Engineer: The target is an HTH luxR-type domain-containing protein from Burkholderiaceae. Its site is a mostly helical surface with adjoining loops, and the binder is an antibody Fv.

Target sequence: MHVGNSTGRHRPKALPSVHSPPAKASLSARELTIAQLVISGRSSKEIAKALAISPATVRKHRENIFRRVGVHSAVQLSVWWSQP

Starting binder: VH: EVQLVESGGGVVQPGGSLRLSCAVSGFTVSDYDMHWVRQAPGKGLDWVSLIEAINSMKYYADSVKGRFTISRDSSKNSLYLQMNSLRTEDTALYYCAKPRPGDGGDLGFSIGIWGQGTMVTVSS VL: DIQMTQSPSSLSASVGDRVTITCRASQSVGKDLNWYQQKPGKAPKLLIYVASKLHSGVPSRFSGSGSGTDFTLTISSLQPEDFATYYCQQSHYIPFTFGPGTKVDIK

The two are predicted to dock like this:
Amino acid sequence: MHVGNSTGRHRPKALPSVHSPPAKASLSARELTIAQLVISGRSSKEIAKALAISPATVRKHRENIFRRVGVHSAVQLSVWWSQP
Amino acid sequence: EVQLVESGGGVVQPGGSLRLSCAVSGFTVSDYDMHWVRQAPGKGLDWVSLIEAINSMKYYADSVKGRFTISRDSSKNSLYLQMNSLRTEDTALYYCAKPRPGDGGDLGFSIGIWGQGTMVTVSS
Amino acid sequence: DIQMTQSPSSLSASVGDRVTITCRASQSVGKDLNWYQQKPGKAPKLLIYVASKLHSGVPSRFSGSGSGTDFTLTISSLQPEDFATYYCQQSHYIPFTFGPGTKVDIK
């Protein structure tokens, strides 16, 4: 909602590549299910129980989703999810 | 023991609306992912929509997004497909479908049980 | 969307023949590939799920193999009740696209 301003003369790191953030269609159906449960505020343990898989498997899927989308938090994932 | 019985099909003009119903017995409709799949006369299978059990997420084929709405009513143990702004290319036999009993894990979304279908004809 | 192709589109075969049907996805779907059988006027029946697992009640002459983009359904000895149309379907990415079907006819 606020227009951000960057006045820095140097950037610590280059911007991500020219590629757009991936669309939701680039996630598998299983990844979409897990992403939605993460966005709804469920823990990896709660997701694991609901899907009858191990918490380690959920954490691996969560890490892969975050990496593929280019986010570092559930809040950032929620922002990405809300985009058209 | 498991039965899926579709109804609500019929003949309608382009731009019209229909609501398909799927009466479910032998399981609770809200406990399973549920699908709609259609097949135009003499044509192949065309996936339409999914409603997930776990989070009630709804998914649609691109060709029906914004026009069709999947829903369910646990009190009537039924699945629905509200179809608006119908087009001639929506003419098809519409199946409701249930996944096979799954063990969870990394198994895919296969469809184990199909109803007999309800026919929707969209013509001028 | 994942495009699915099947080969051949149709075939004629005799009872007892070994029949092989292939399915190709436009990008990897892992093992999330299902096979269905459909006879005229009937709803489809699930045969194979997770590329190679036999659904309950399906005869052992049916088998599936493959992963990624290339998958195969094999009927080791064709029976009279196997004359039908066979569809593959990927269930890895939404929308869960079906192949166009392979019709198996009596020779």
């Amino acid at each position: 909602m606020h227009v951000g301003n960057s006045t820095g003369r140097h950037r610590p790191k280059a911007l991500p590549s020219v590629h757009s953030p991936p669309a939701k269609a680039s996630l598998s159906a299983r990844e979409l299910t897990i992403a939605q449960l993460v966005i709804s505020g469920r823990s990896s343990k709660e997701i694991a129980k609901a899907l009858a898989i191990s918490p380690a498997t959920v954490r691996k899927h969560r890490e892969n989703i975050f990496r593929r989308v280019g986010v570092h938090s559930a809040v950032q994932l929620s922002v990405w999810w809300s985009q058209p | 023991e498991v039965q899926l019985v579709e109804s609500g099909g019929g003949v309608v003009q382009p731009g019209g609306s229909l609501r398909l119903s799927c009466a479910v017995s032998g399981f609770t409709v809200s406990d399973y992912d549920m699908h709609w799949v259609r097949q135009a006369p003499g044509k192949g299978l065309d996936w339409v929509s999914l409603i997930e059990a776990i989070n009630s997420m709804k998914y649609y084929a691109d060709s029906v997004k914004g026009r069709f709405t999947i829903s369910r009513d646990s009190s009537k143990n039924s699945l629905y497909l509200q179809m608006n702004s119908l087009r001639t290319e929506d003419t098809a036999l519409y199946y409701c479908a249930k996944p096979r009993p799954g063990d969870g894990g990394d198994l895919g979304f296969s469809i184990g049980i199909w109803g007999q279908g309800t026919m929707v004809t969209v013509s001028s | 969307d994942i495009q699915m192709t099947q080969s051949p589109s149709s075939l004629s075969a005799s009872v007892g023949d070994r029949v092989t049907i292939t399915c190709r996805a436009s990008q990897s779907v892992g093992k999330d590939l299902n096979w269905y059988q459909q006879k005229p006027g009937k709803a489809p029946k699930l045969l194979i799920y997770v590329a190679s697992k036999l659904h309950s009640g399906v005869p052992s002459r049916f088998s599936g193999s493959g992963s990624g983009t290339d998958f195969t359904l094999t009927i080791s000895s064709l029976q009279p009740e196997d004359f039908a149309t066979y569809y593959c379907q990927q269930s890895h990415y939404i929308p869960f696209t079906f192949g166009p079907g392979t019709k198996v006819d009596i020779k």

Analyst: Every structure here is modelled, and every verdict on binding comes from a prediction rather than a measurement. Binder residues are labelled heavy or light, and are numbered sequentially along each chain, not by an antibody scheme.

Engineer: What does heavy Pro99→Asp/Gly102→Leu do in CDR-H3?

Analyst: Predicted binding is improved, and this becomes the reference, the design later rounds build on. Heavy Gly102 has no stable contact, whereas the leucine rests against target Arg30 and Leu51. Heavy position 99 makes no lasting contact either way. The pose shifts: heavy Asp33 and Glu52 gain salt bridges to target Arg30, heavy Leu107 reaches target Ile53, and heavy Ile54 leaves target Leu51. Added hydrophobic contact plausibly helps, though the two mutations share the credit.

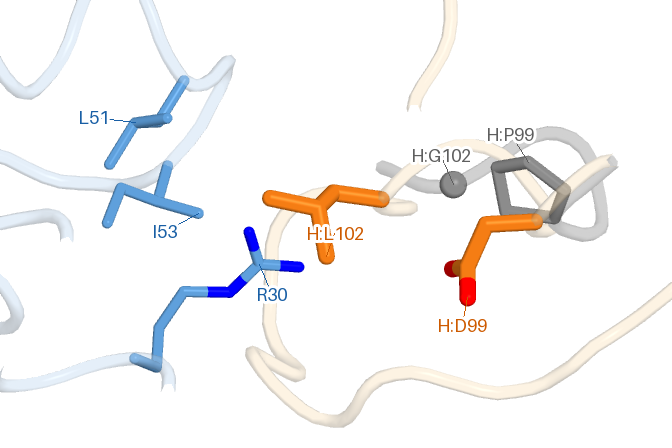
Heavy Pro99→Asp/Gly102→Leu near target Arg30, Leu51 and Ile53, with the old binder laid onto the new pose, old side chains gray, new ones orange and target residues blue. The close-ups each come from a single predicted structure, whose polar contacts are dashed; the text goes by what most predictions agree on, which may be fewer bonds.

Engineer: And heavy Leu102→Gly/Gly104→Ser, in the same loop?

Analyst: It comes out far behind in the prediction. Removing the leucine gives up its contacts with target Arg30 and Leu51, while the serine only grazes target Ala52. Target Arg30 also loses its salt bridges and its hydrogen bond to the heavy Leu107 backbone. That suggests the leucine matters, although the serine may contribute to the loss.

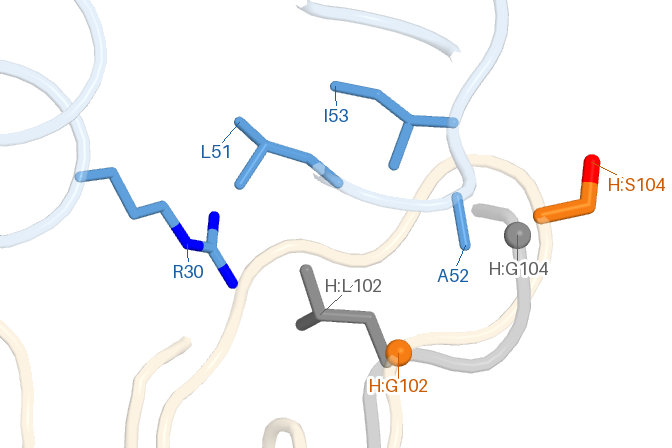
Heavy Leu102→Gly/Gly104→Ser with target Arg30, Leu51, Ala52 and Ile53.

Engineer: How does heavy Leu107→Asn fare, further along CDR-H3?

Analyst: It is expected to be a weaker binder. The backbone hydrogen bond to target Arg30 survives, but the leucine's packing against target Arg30, Ile53 and His61 disappears. Target Arg30 also loses its salt bridges and its contact with heavy Leu102. A polar amide seems a poor substitute for hydrocarbon here.

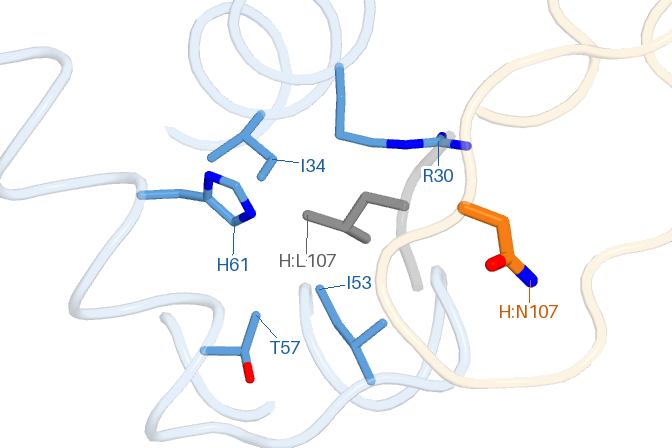
Heavy Leu107→Asn with target Arg30, Ile53 and His61.

Engineer: What about heavy Leu107→Asp/Phe109→Ile?

Analyst: Predicted binding is greatly reduced. In the reference, heavy Phe109 of CDR-H3 lies against target Ala29 and Arg30, and heavy Leu107 covers that arginine too. The variant cannot be placed reliably, so its contacts are unknown. Adding a charge and removing a ring could each disrupt the packing.

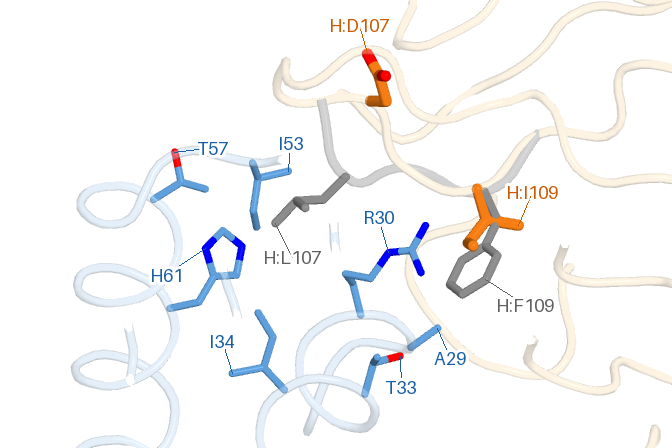
Heavy Leu107→Asp/Phe109→Ile laid onto the reference pose, with target Ala29, Arg30, Ile53 and His61.

Engineer: In CDR-L3, what comes of light Phe96→Val?

Analyst: A much weaker binder is expected. The phenylalanine sits against target Ala29, and with valine no dependable pose emerges. Alanine projects very little, so the binder probably has to supply the reach, and valine may be too short.

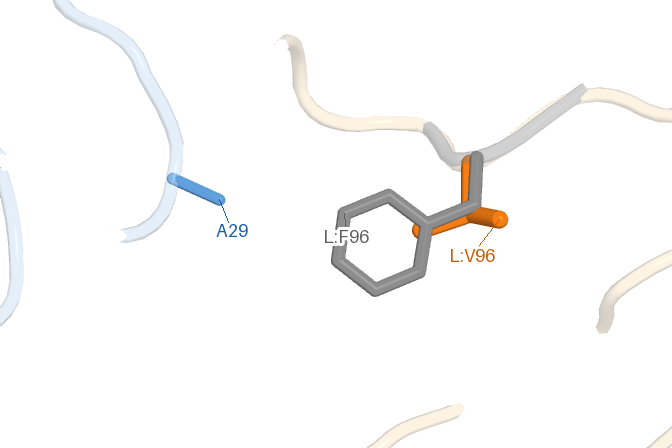
Light Phe96→Val laid onto the reference pose, beside target Ala29.

Engineer: And heavy Phe109→Leu?

Analyst: This comes out behind in the prediction. The ring covers target Ala29 and Arg30, but leucine merely brushes the alanine. Heavy Leu107 picks up target Leu51, yet target Arg30 loses its salt bridges and its contact with heavy Leu102. Hydrophobicity alone seems insufficient without the ring's broad face.

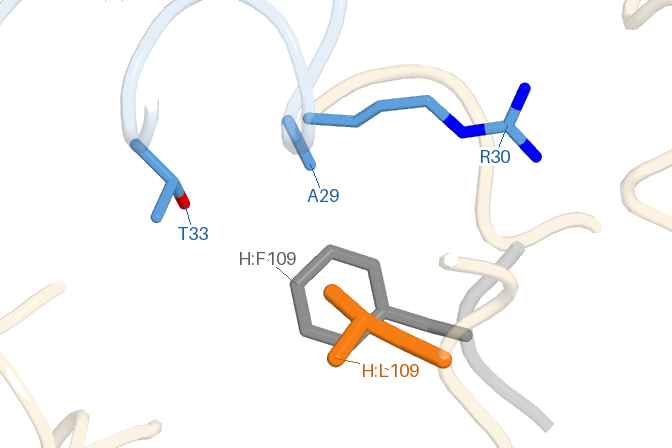
Heavy Phe109→Leu with target Ala29, Arg30 and Thr33.

Engineer: What happens with heavy Gly104→Ala/light Tyr93→Gly?

Analyst: Predicted binding is sharply reduced, and the pose becomes uncertain. In the reference, light Tyr93 of CDR-L3 lies along target loop residues Leu27 and Ser28, while heavy Gly104 skims target Ala52, Ile53 and Ser54. Glycine cannot replace the tyrosine's surface, and alanine may restrict the heavy loop. This round cannot separate those effects.

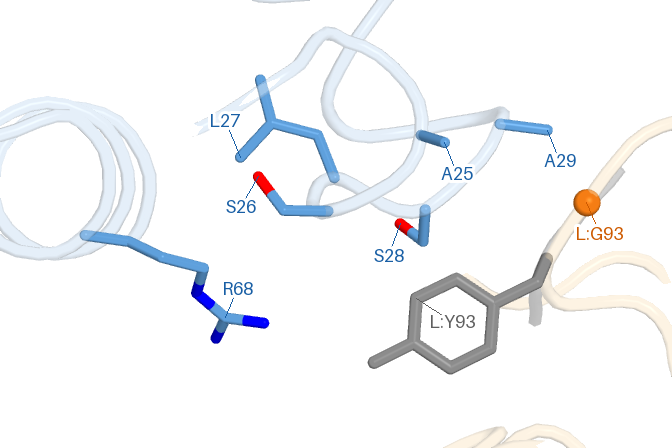
Light Tyr93→Gly with target Leu27, Ser28 and Ala29.

Engineer: How does heavy Leu107→Ile compare?

Analyst: Predicted binding is essentially unchanged, so the reference stays. Isoleucine keeps the backbone hydrogen bond to target Arg30 and the packing against target Arg30, Ile53 and His61, while heavy Leu102 also reaches target Ile53. The position appears to accept either branching pattern in a hydrophobic side chain of this size.

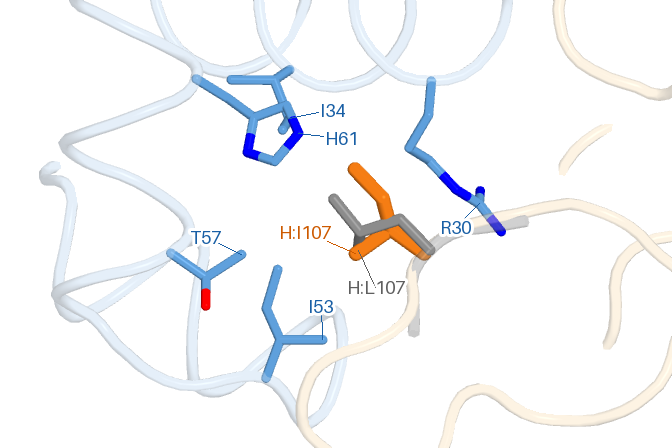
Heavy Leu107→Ile with target Arg30, Ile53 and His61.

Engineer: In CDR-H2, what does heavy Glu52→Asp do?

Analyst: It comes out ahead in the prediction and becomes the reference. Aspartate keeps the salt bridge to target Arg30 and the hydrogen bond to target Thr33, though it no longer packs against the threonine. Heavy Ile54 and Asn55 now do, and heavy Ile54 regains target Leu51. The shorter acid probably lets its neighbours settle closer.

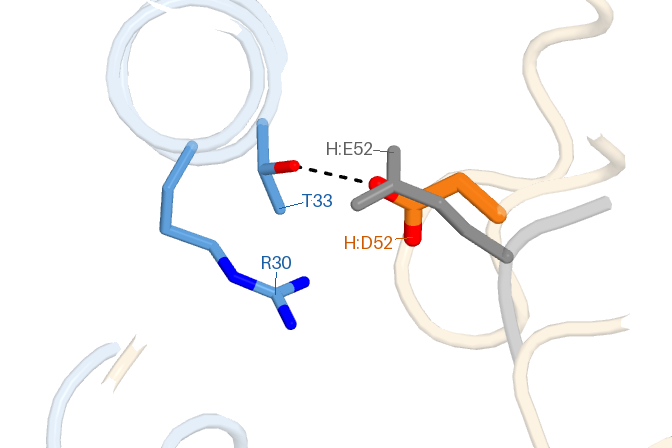
Heavy Glu52→Asp with target Arg30 and Thr33.

Engineer: What about heavy Ile54→Tyr/heavy Asp103→Thr/light Ile94→Phe?

Analyst: This is expected to be a stronger binder, and all three mutations pass into the reference. In CDR-H2, the tyrosine covers target Thr33, Leu37, Ala50 and Leu51, just as isoleucine does. In CDR-L3, the phenylalanine keeps target Ala29 and adds target Leu32. Heavy position 103 has no stable contact before or after.

Heavy Asn55 trades packing against target Thr33 for a hydrogen bond to its backbone, while heavy Asp52 loses its salt bridge and hydrogen bond. Larger rings may cover these nonpolar patches better, but no single mutation can be credited.

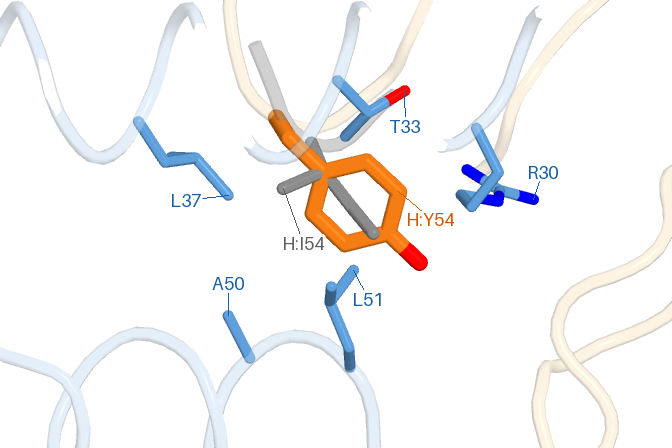
Heavy Ile54→Tyr with target Thr33, Leu37, Ala50 and Leu51.

Engineer: How does heavy Gly104→Pro/Leu107→Asp fare?

Analyst: It falls far behind in the prediction. Proline only grazes target Ala52, Ile53 and Ser54, where glycine has no stable contact. Aspartate adds a hydrogen bond to target His61 but loses the leucine's packing against target Arg30 and Leu51. The heavy Asp33 salt bridge goes too, as do the contacts of heavy Tyr54 and Asn55 with target Thr33. The new polar bond apparently cannot compensate.

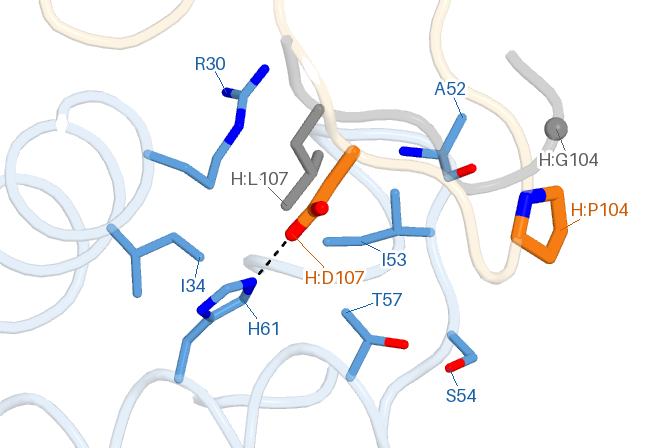
Heavy Gly104→Pro/Leu107→Asp with target Arg30, Ala52, Ile53 and His61.

Engineer: And heavy Gly104→Pro alone?

Analyst: Predicted binding is greatly reduced. Neither residue holds a contact with the target, and the only loss is between heavy Leu107 and target Leu51, which hardly explains so large a drop. Perhaps CDR-H3 needs a backbone shape that glycine allows and proline forbids.

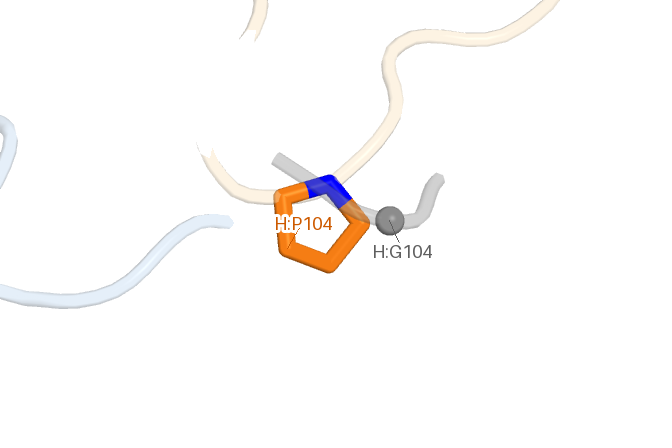
Heavy Gly104→Pro, with no target residue near enough to draw.

Engineer: And heavy Leu107→Asp alone?

Analyst: It too is expected to be a much weaker binder, so either mutation suffices for a large loss. The leucine nestles among target Arg30, Leu51, Ile53 and His61, while the variant has no trustworthy pose. Burying a charge among largely nonpolar groups is probably costly, even near an arginine.

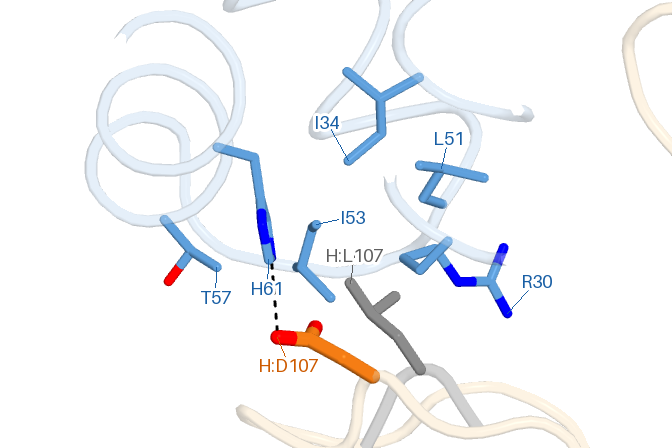
Heavy Leu107→Asp with target Arg30, Leu51, Ile53 and His61.

Engineer: What does heavy Asp33→Asn/Tyr59→Val/Gly105→Tyr do, across the three heavy CDRs?

Analyst: The prediction puts it far behind. Neutral asparagine loses the salt bridge to target Arg30, valine loses contact with target Leu32, and the new tyrosine, like the glycine, only skims the area around target Ile53. Light Asp32 takes up a salt bridge to target Arg30, but heavy Leu102 loses its packing and heavy Tyr54 leaves target Thr33. Lost charge, lost surface or added bulk could each be responsible.

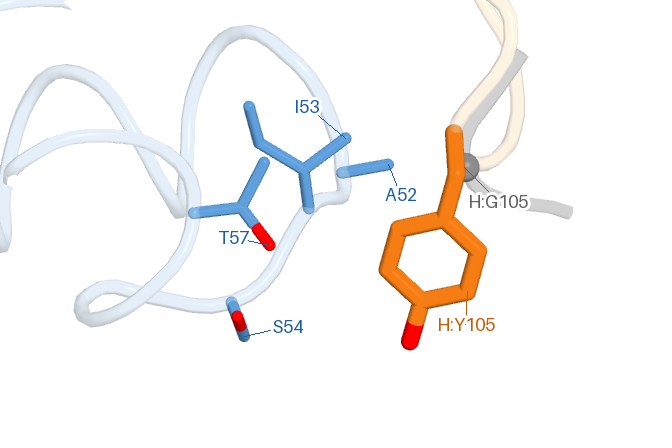
Heavy Gly105→Tyr with target Ala52, Ile53, Ser54 and Thr57.

Engineer: What about light Lys53→Arg in CDR-L2?

Analyst: Predicted binding is sharply reduced. Both side chains are positive, and neither has a lasting contact with the target. The contacts do not explain this result.

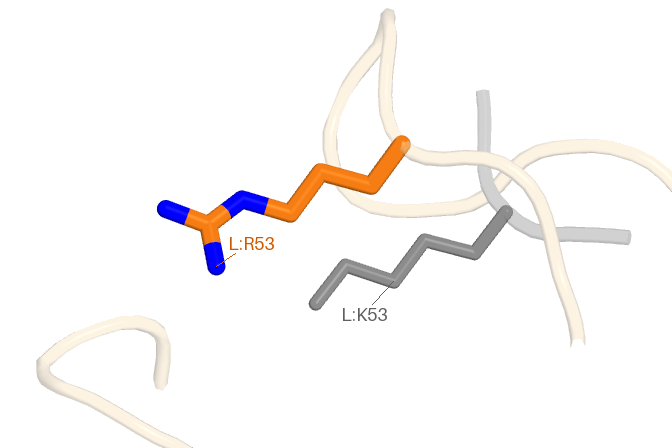
Light Lys53→Arg, with no target residue close enough to show.

Engineer: How does heavy Phe109→Leu fare on the present reference?

Analyst: A much weaker binder is expected. Without the ring against target Ala29 and Arg30, the binder now has no reliable placement. Leucine falls short in both backgrounds, which supports a need for phenylalanine's size or flat shape.

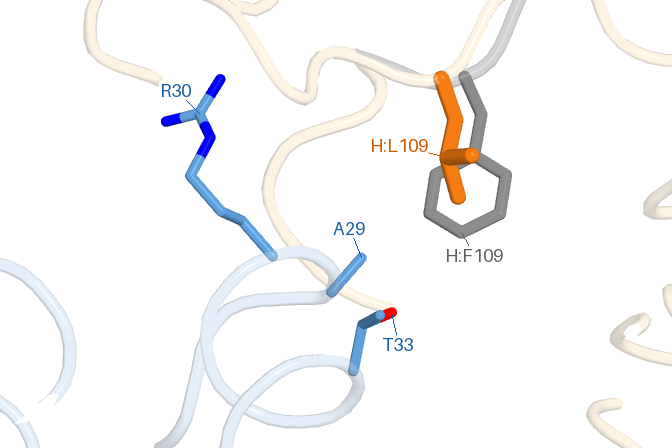
Heavy Phe109→Leu beside target Ala29, Arg30 and Thr33.

Engineer: And light Ser91→Thr/Phe94→Tyr in CDR-L3?

Analyst: Predicted binding is about the same, and neither mutation is kept. Threonine, like serine, just brushes target Ala29, and tyrosine preserves the ring's contacts with target Ala29 and Leu32. Heavy Asn55 exchanges its earlier contacts for hydrogen bonds to target Gln36, and heavy Met57 reaches target Trp81. The added hydroxyl seems tolerated, at least in this pairing.

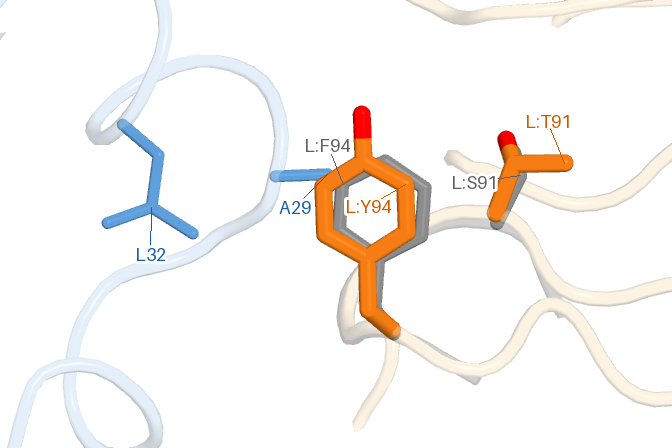
Light Ser91→Thr/Phe94→Tyr with target Ala29 and Leu32.

Engineer: Which design is best overall?

Analyst: The one carrying heavy Glu52→Asp/Ile54→Tyr/Pro99→Asp/Gly102→Leu/Asp103→Thr and light Ile94→Phe. It comes out far ahead of the start in the prediction, with moderate confidence in its modelled interface.

Final binder: VH: EVQLVESGGGVVQPGGSLRLSCAVSGFTVSDYDMHWVRQAPGKGLDWVSLIDAYNSMKYYADSVKGRFTISRDSSKNSLYLQMNSLRTEDTALYYCAKDRPLTGGDLGFSIGIWGQGTMVTVSS VL: DIQMTQSPSSLSASVGDRVTITCRASQSVGKDLNWYQQKPGKAPKLLIYVASKLHSGVPSRFSGSGSGTDFTLTISSLQPEDFATYYCQQSHYFPFTFGPGTKVDIK

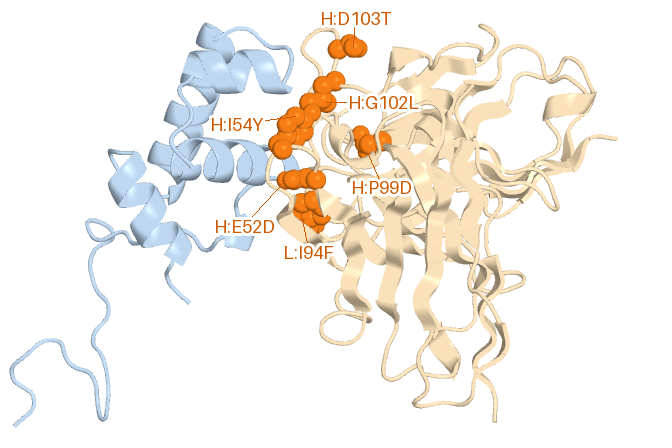
The whole final complex, with the target pale blue, the binder pale orange and side chains that differ from the start as orange spheres.

Engineer: So what does this target want from a binder?

Analyst: The predictions favor surrounding target Arg30 with both charge and hydrocarbon. Heavy Asp33 supplies the salt bridge, while heavy Leu102, Leu107 and Phe109 pack around the arginine, the leucines together extending to target Leu51, Ile53 and His61. Heavy position 107 suits leucine or isoleucine, and heavy position 109 prefers phenylalanine.

They also favor rings along target Leu27 to Leu32: light His92, whose backbone bonds to that of target Ala29, light Tyr93 and Phe96, phenylalanine or tyrosine at light position 94, and heavy Tyr59. In CDR-H2, they prefer the shorter acid at heavy position 52, with heavy Tyr54 and Asn55 covering the surface around target Thr33 and Leu37.

They disfavor polar or charged side chains at heavy position 107, smaller replacements for heavy Phe109 or light Phe96, and proline at heavy Gly104. Arginine at light position 53 is disfavored as well, a reminder that even a conservative mutation with no stable target contact can reduce predicted binding.